# Side-chain replacements in a nanobody directed at an XRE family regulator

The target is an XRE family transcriptional regulator from *Gracilinema caldarium*.

Target sequence: MKYLQKKRNAKIPNMEQGIWLNYLLRTAGYSQKDIAEKAGVSRQMVQKVLYGLKTSRRIQTAIAEALGYKTWAEVLVIGRRVAA

Starting nanobody, numbered sequentially along the chain: QVQLVESGGGLVQAGDSLTLSCAASGRTSSILEMGWFRQHPGKEREFVASILMINGLTYYADSVKGRFTISRDDVKNMVYLQMNSLKPEDTAVYYCAASRKIPVVLSPSSFQYWGQGTQVTVSS

In silico complex, binder last:
Amino acid sequence: MKYLQKKRNAKIPNMEQGIWLNYLLRTAGYSQKDIAEKAGVSRQMVQKVLYGLKTSRRIQTAIAEALGYKTWAEVLVIGRRVAA
Amino acid sequence: QVQLVESGGGLVQAGDSLTLSCAASGRTSSILEMGWFRQHPGKEREFVASILMINGLTYYADSVKGRFTISRDDVKNMVYLQMNSLKPEDTAVYYCAASRKIPVVLSPSSFQYWGQGTQVTVSS
């Protein structure tokens, strides 16, 4: 997929994270709005968490569950696979 | 809702090459990783190779690295395993597998769809 053509260095990893997390969410049938409603937050806050600009356990848990993972730590593990 | 059908197995001699094919049909747009496992007689299925649908990155078991190549044709919904420099130790039933999420661990339990398997036999 074209948005992953250049491998990410560890300086600011969050742009590519937001892109592939959104892709995974849509493949699983969820929008950012769906995550926002589940977590009781604004969609803008979900986008900030997806791109790593903010940390929120509530939002991270909602994302992990929507993707079918047990924890956010598992989401980060698969993120390293996607970026490798 | 996803069907996988392997082909290309057979009997070959050590040093030979084979190409396995896996045809995917059904709701293939939901698949995020496809790959190959193999099962030696009396043993559990073991990982061979896989490819991520999101970006085309490939992964290989150490025992096949440098000899096997996984590739895909998205137009035909096909995944291929090119097996070069085959050894008697490569003798196994080879299974195509697919997952609806990106596995944390590349184990059989991480894949939801399986083909029926194709036998590869490498004689010395």

All structures and binding effects described here come from computation, not from measurement.

## CDR1 and CDR2 at target L24, T27 and R81

The first step combines L32I, in the binder's CDR1, with L57I, in CDR2. Binder L32 rests against the helical target residues L24 and T27, while binder L57 lies against target A84. In the computational screen, the pair is predicted to weaken binding, and the starting design is retained. I57 still meets A84, and binder I102 gains contact with target R81, but I32 only grazes L24 and no longer rests on T27. Isoleucine branches closer to the backbone than leucine and may fit this helix surface less well, although the step does not separate the two replacements.

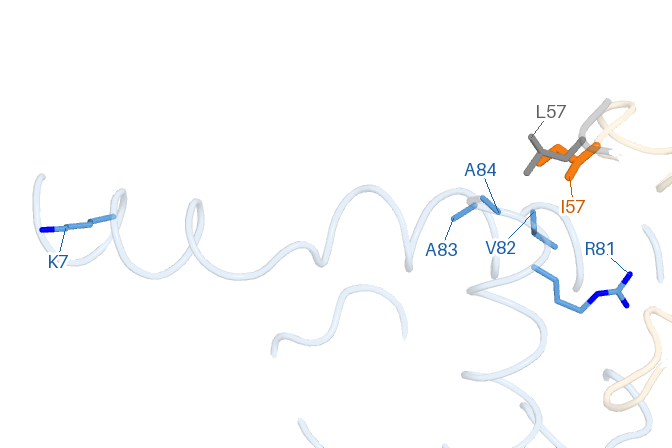
Close-up of L57I near target R81, V82 and A84, with the old side chain in gray, the new one in orange and target residues in blue. The close-ups each come from a single predicted structure, whose polar contacts are dashed; the text follows the consensus of the predictions, so the two can differ.

The next replacement, E33Q, concerns a CDR1 glutamate that forms a salt bridge with target R81. It is expected to lower affinity for the target sharply and is not kept. The variant cannot be placed on the target with confidence, so its contacts are unknown. Glutamine has nearly the shape of glutamate but no charge, which suggests that the charge pairing with R81 is central to the interface.

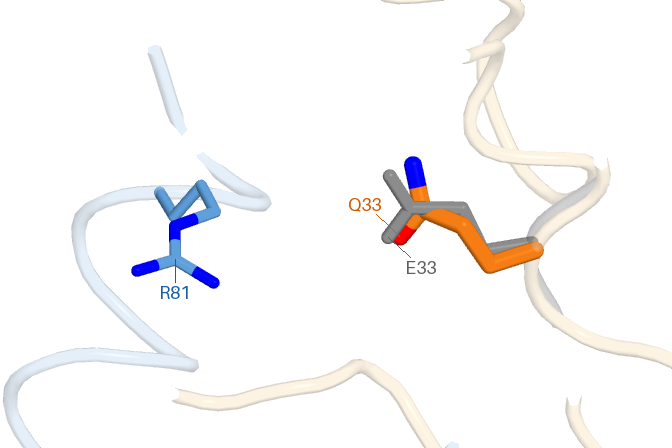
Close-up of E33Q with target R81.

Binder Y59, in CDR2, lies against the same arginine and hydrogen-bonds to its backbone; Y59F removes the tyrosine's hydroxyl group. In comparison to the best design so far, the binder carrying Y59F shows a predicted gain in affinity, and the replacement is carried forward. F59 remains against target R81 without the hydrogen bond. The ring therefore appears to be the useful part, and the hydroxyl may not repay the cost of shedding its surrounding water.

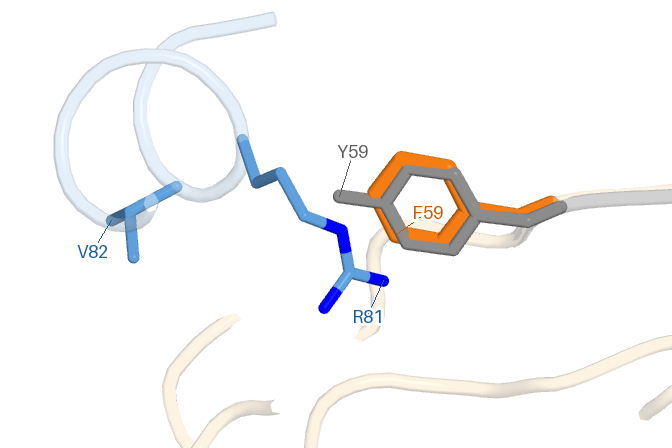
Close-up of Y59F with target R81 and V82.

## CDR3 along the target's C-terminal helix

V104I and L106A are introduced together in CDR3. Binder V104 sits among target Y69, E74 and V77, and binder L106 leans on target R81. With the best design so far as the baseline, the pair greatly lowers computed affinity and is discarded. No reliable bound arrangement emerges. The added bulk at 104 could crowd the site, or the shortened side chain at 106 could leave R81 uncovered, and the result cannot distinguish between these possibilities.

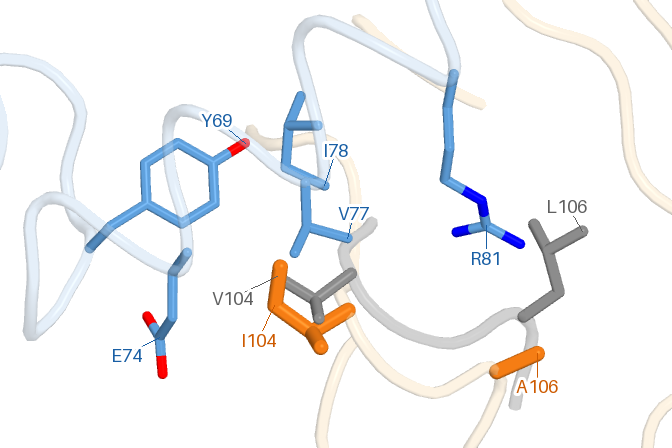
Close-up of V104I and L106A with target Y69, E74, V77, I78 and R81.

P103A alters a CDR3 proline whose backbone accepts a hydrogen bond from target R81. For this variant, the predicted strength of binding grows, and A103 joins F59 in the best design so far. The backbone hydrogen bond survives, and binder L52 gains contact with R81. One plausible reading is that a small, neutral residue without proline's ring lets the loops settle more closely around the arginine.

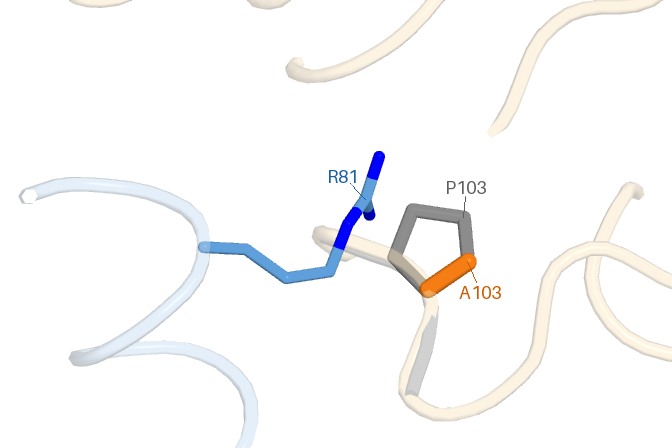
Close-up of P103A with target R81.

## The CDR2 loop and its CDR1 neighbours

G56S adds a small polar side chain at a CDR2 position that has no persistent contact with the target. The screen predicts essentially unchanged binding, so the glycine stays. S56 also finds no lasting partner, which probably explains the neutral result. Elsewhere, binder V104 gains contact with target I78, to no evident benefit.

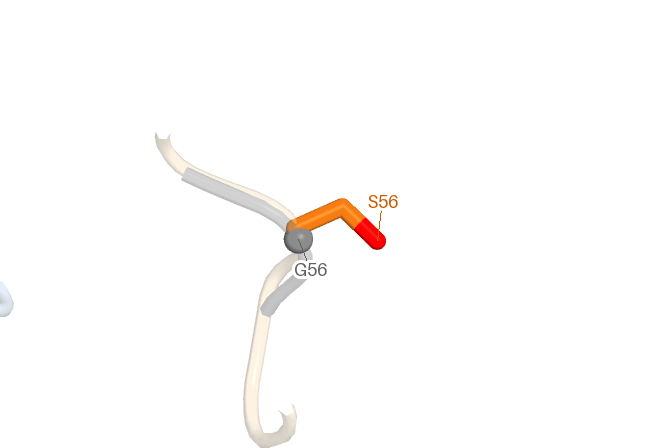
Close-up of G56S, with no target residue near enough to be drawn.

M53W places a much larger side chain at another CDR2 position, where the methionine makes no sustained contact. This replacement is expected to leave affinity about where it was and is not adopted. The tryptophan merely brushes target Y23. A large aromatic group helps chiefly when it is buried, and this one seems to remain mostly outside the interface.

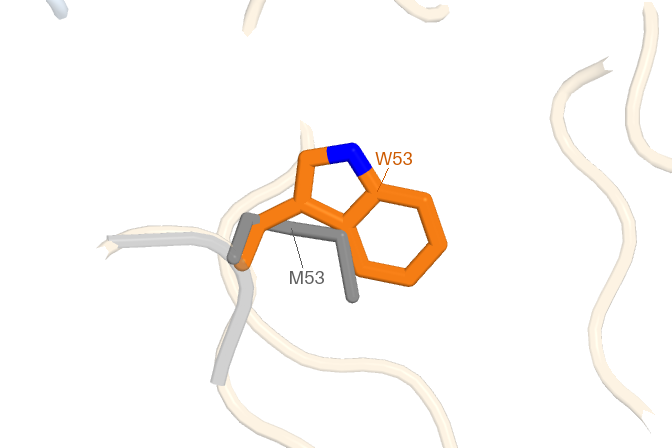
Close-up of M53W, with no target residue within drawing range.

The adjacent binder residue, L52, fits against target R81 and V82, and L52F makes it aromatic. Relative to the best design so far, the variant shows a loss of modelled affinity, and leucine is retained. F52 reaches the same target residues, while binder I102 gains V82 and binder V104 gains I78. However, binder L32 loses its hold on target L24 and T27. The ring may be accommodated only by easing CDR1 away from its helix.

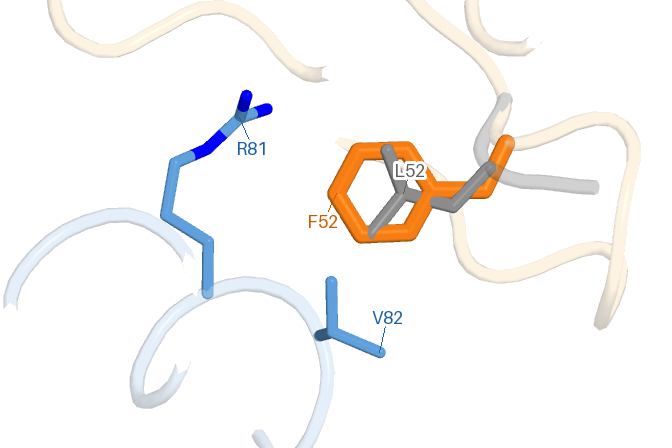
Close-up of L52F with target R81 and V82.

S30G removes the side chain of a CDR1 serine that only skims target T27. Against the same baseline, it keeps predicted affinity roughly level and is not carried forward. G30 approaches T27 just as lightly, so the serine side chain probably contributes little.

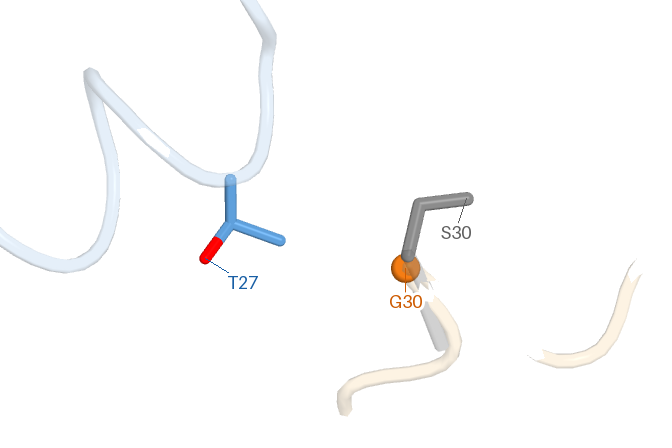
Close-up of S30G with target T27.

L32R substitutes a long, positively charged residue for the binder leucine resting on target L24 and T27. For this variant, the computed strength of binding shrinks markedly, and it is set aside. R32 hydrogen-bonds to the backbone of T27 but gives up the leucine's nonpolar contacts. Binder I54 also loses target W20, and binder I102 loses target L24. A charged group seems to disturb a shared hydrophobic patch, at a cost the new hydrogen bond does not offset.

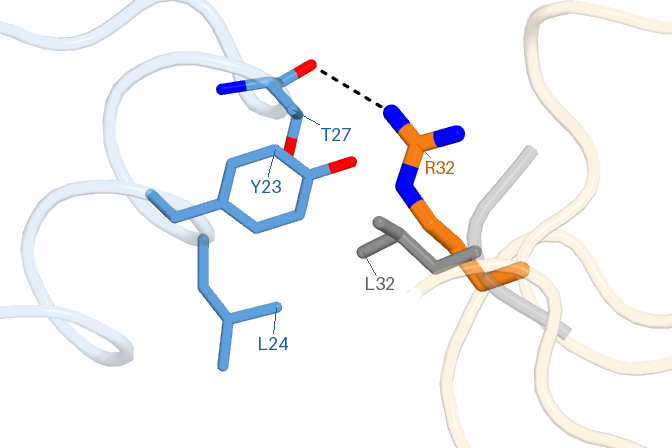
Close-up of L32R with target Y23, L24 and T27.

In CDR2, N55M replaces an asparagine that hydrogen-bonds to the backbone of target V82. The screen predicts much weaker binding, and the asparagine remains. M55 lies against target W20 and V82, but the hydrogen bond is gone. Binder L32 also parts from target L24 and T27, and binder L52 from target R81. The short polar side chain probably fixes the loop's position in a way that a longer hydrophobic one cannot.

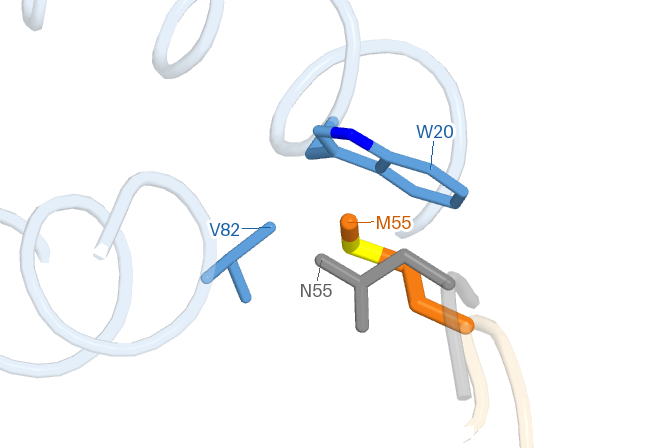
Close-up of N55M with target W20 and V82.

The following step pairs L32H with F59Y, changing the binder leucine on target L24 and T27 and restoring the hydroxyl to the ring on target R81. Together they are expected to lower affinity, and neither is kept. H32 preserves the leucine's contacts and adds a hydrogen bond to T27, while Y59 regains its bond to the R81 backbone. Binder K101 no longer rests against target G68. Since Y59F alone was favorable, its reversal may account for some or all of the loss, leaving the effect of histidine uncertain.

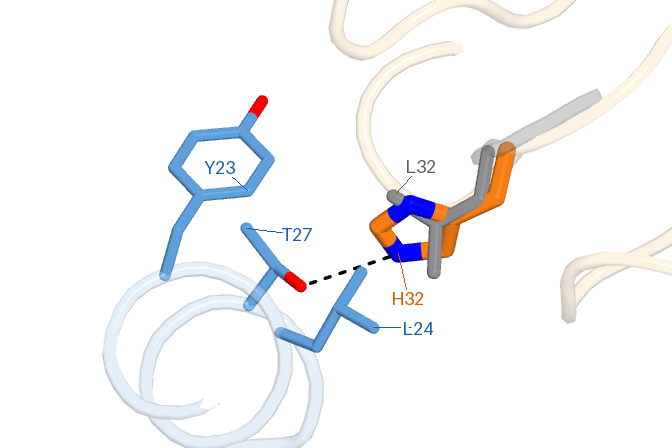
Close-up of L32H with target Y23, L24 and T27.

G56S and L57I are next combined in CDR2, where G56 has no lasting partner and L57 touches target A84. Compared with the best design so far, this binder shows a predicted gain in affinity, and both replacements are carried forward. S56 and I57 each meet target K11, and I57 keeps A84. Binder N55 forms a backbone-to-backbone hydrogen bond with target I12, binder I54 reaches target M15, and binder L32 adds target Y23.

The pair thus appears to draw a loop near the target's N-terminus into the interface, perhaps because both residues restrict the CDR2 backbone more than their predecessors do. G56S alone was neutral, and L57I was previously tested only alongside L32I. The gain could therefore belong to I57 or require both replacements.

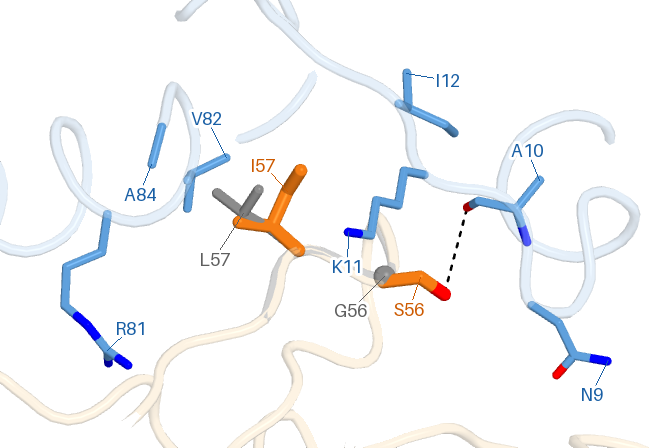
Close-up of G56S and L57I with target N9, A10, K11, I12, V82 and A84, the old binder laid onto the new pose.

## CDR3 and CDR1 on the helical face

A103D introduces a negative charge at the CDR3 position whose backbone bonds to target R81. With the updated design as the baseline, it lowers predicted affinity substantially, and alanine is retained. The backbone bond persists and binder V104 gains target I78, but D103 forms no salt bridge with the arginine. Binder I54 loses target M15, and binder N55 loses its contact and hydrogen bond with target I12. An unpaired carboxylate may be costly here, since R81 already has binder E33 as a partner.

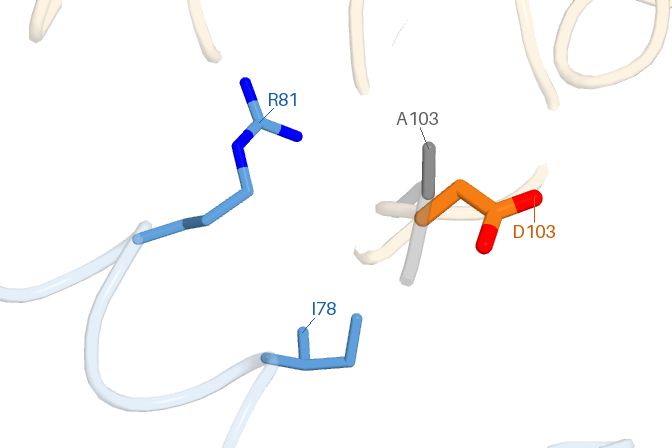
Close-up of A103D with target I78 and R81.

I102Y and V104L enlarge the CDR3 residues on either side. Binder I102 lies against target L24 and I78 and makes a backbone hydrogen bond to target Y69, while binder V104 contacts target Y69, E74 and V77. For this variant, the modelled strength of binding falls steeply, and the pair is rejected. Both positions keep their partners, with Y102 adding V82 and L104 adding I78. Yet the binder shifts on the target, and its L32 loses target Y23, L24 and T27. The extra volume, from either replacement or both, probably levers CDR1 off its helix.

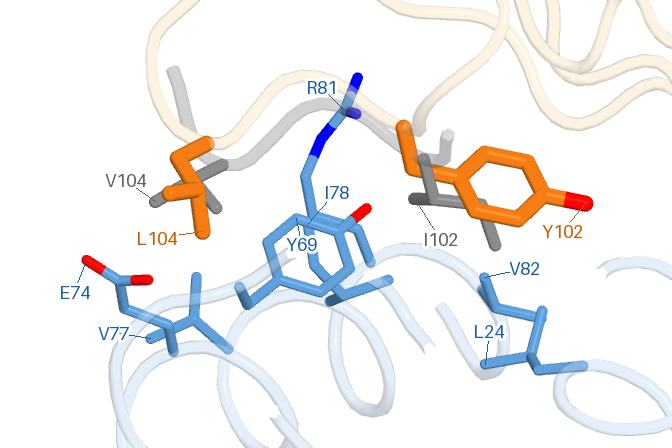
Close-up of I102Y and V104L with target L24, Y69, E74, V77, I78 and V82.

S29L changes a CDR1 serine in only glancing contact with target T27. In the screen, it is predicted to leave binding much the same, and it is not adopted. L29 finds no stable partner, suggesting that this position is peripheral. Binder framework residue R72 loses a backbone hydrogen bond to target N9 without evident penalty.

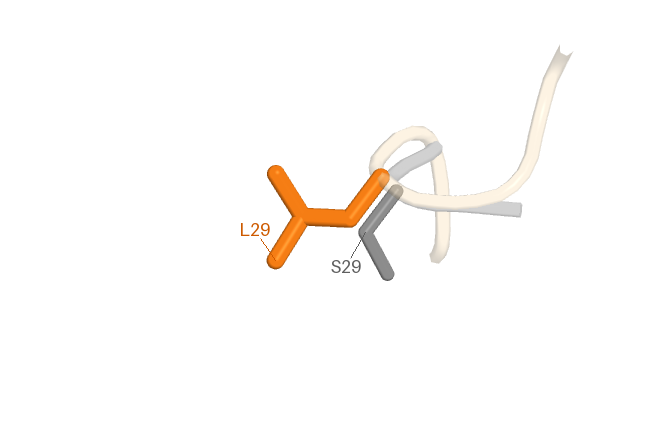
Close-up of S29L, with no target residue close enough to be drawn.

V104D and L106D make two hydrophobic binder residues acidic, the first lying against target Y69, E74 and V77 and the second against target R81. The pair is expected to reduce affinity severely and is dropped. The model yields no dependable placement for this variant. Loss of nonpolar surface is a likely cause, and D104 could also repel target E74, but neither replacement is tested alone.

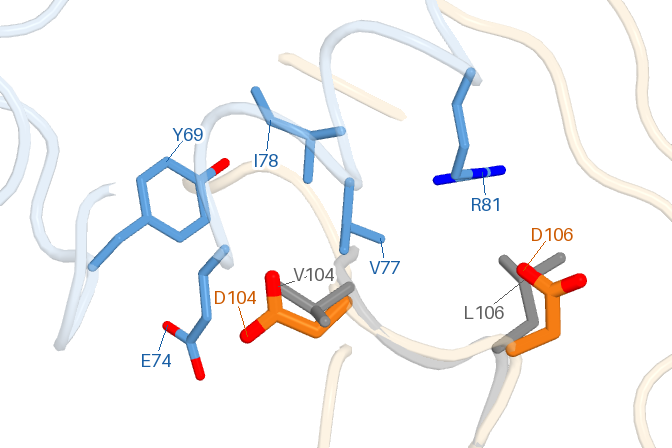
Close-up of V104D and L106D with target Y69, E74, V77, I78 and R81, the variant laid onto the earlier design's pose.

L32M puts an unbranched hydrophobic side chain in place of the binder leucine that now contacts target Y23, L24 and T27. In comparison to the best design so far, the variant shows a loss of predicted affinity, and leucine stays. M32 touches the same target residues, so the local contacts do not explain the result. Farther away, binder N55 and R72 lose their backbone hydrogen bonds to target I12 and N9, respectively, and binder S56 loses target K11. The more flexible methionine may hold the binder's orientation less firmly.

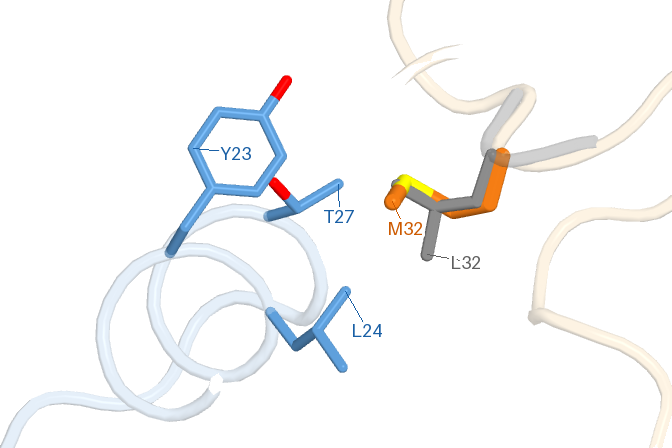
Close-up of L32M with target Y23, L24 and T27.

## The interface as a whole

The best design overall carries G56S, L57I, Y59F and P103A. Its predicted binding is far stronger than that of the starting nanobody, and its interface is modelled with confidence.

Final sequence: QVQLVESGGGLVQAGDSLTLSCAASGRTSSILEMGWFRQHPGKEREFVASILMINSITFYADSVKGRFTISRDDVKNMVYLQMNSLKPEDTAVYYCAASRKIAVVLSPSSFQYWGQGTQVTVSS

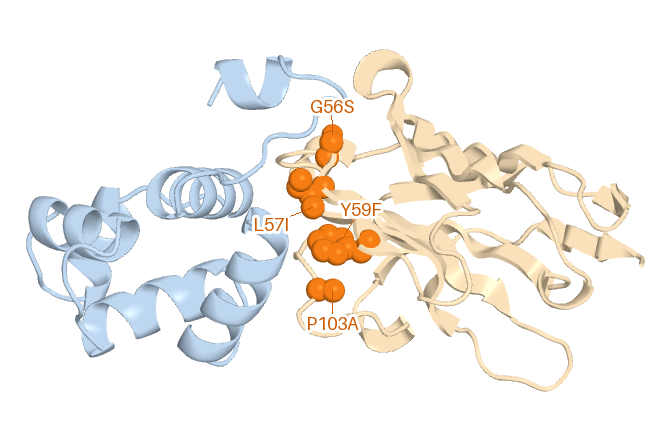
The whole final complex, with the target in pale blue, the binder in pale orange and the side chains that differ from the start as orange spheres.

The predictions favor a binder organized around target R81. Binder E33 supplies a negative charge, S50 and the backbone of A103 provide hydrogen bonds, and L52, F59 and L106 give nonpolar cover. Phenylalanine is preferred to tyrosine at 59, leucine to phenylalanine at 52, and alanine to proline or aspartate at 103.

On the neighbouring helical surface, they favor hydrophobic side chains of moderate size: binder L32 on target Y23, L24 and T27, binder I102 on target L24 and I78, and binder V104 on target Y69, E74 and V77. The evidence for 102, 104 and 106 comes only from paired replacements. In CDR2, the favored arrangement keeps N55 bonded to the backbone of target V82 and uses S56 with I57 to engage the target loop around K11 and I12. Binder positions 29, 30 and 53 offer little with the residues tried.

The changes to avoid are neutralizing binder E33, introducing charge at 32 or into the CDR3 contact surface, exchanging N55 for a long hydrophobic residue, and adding bulk that displaces L32. In these models, a new local contact rarely compensates for loosening the rest of the interface.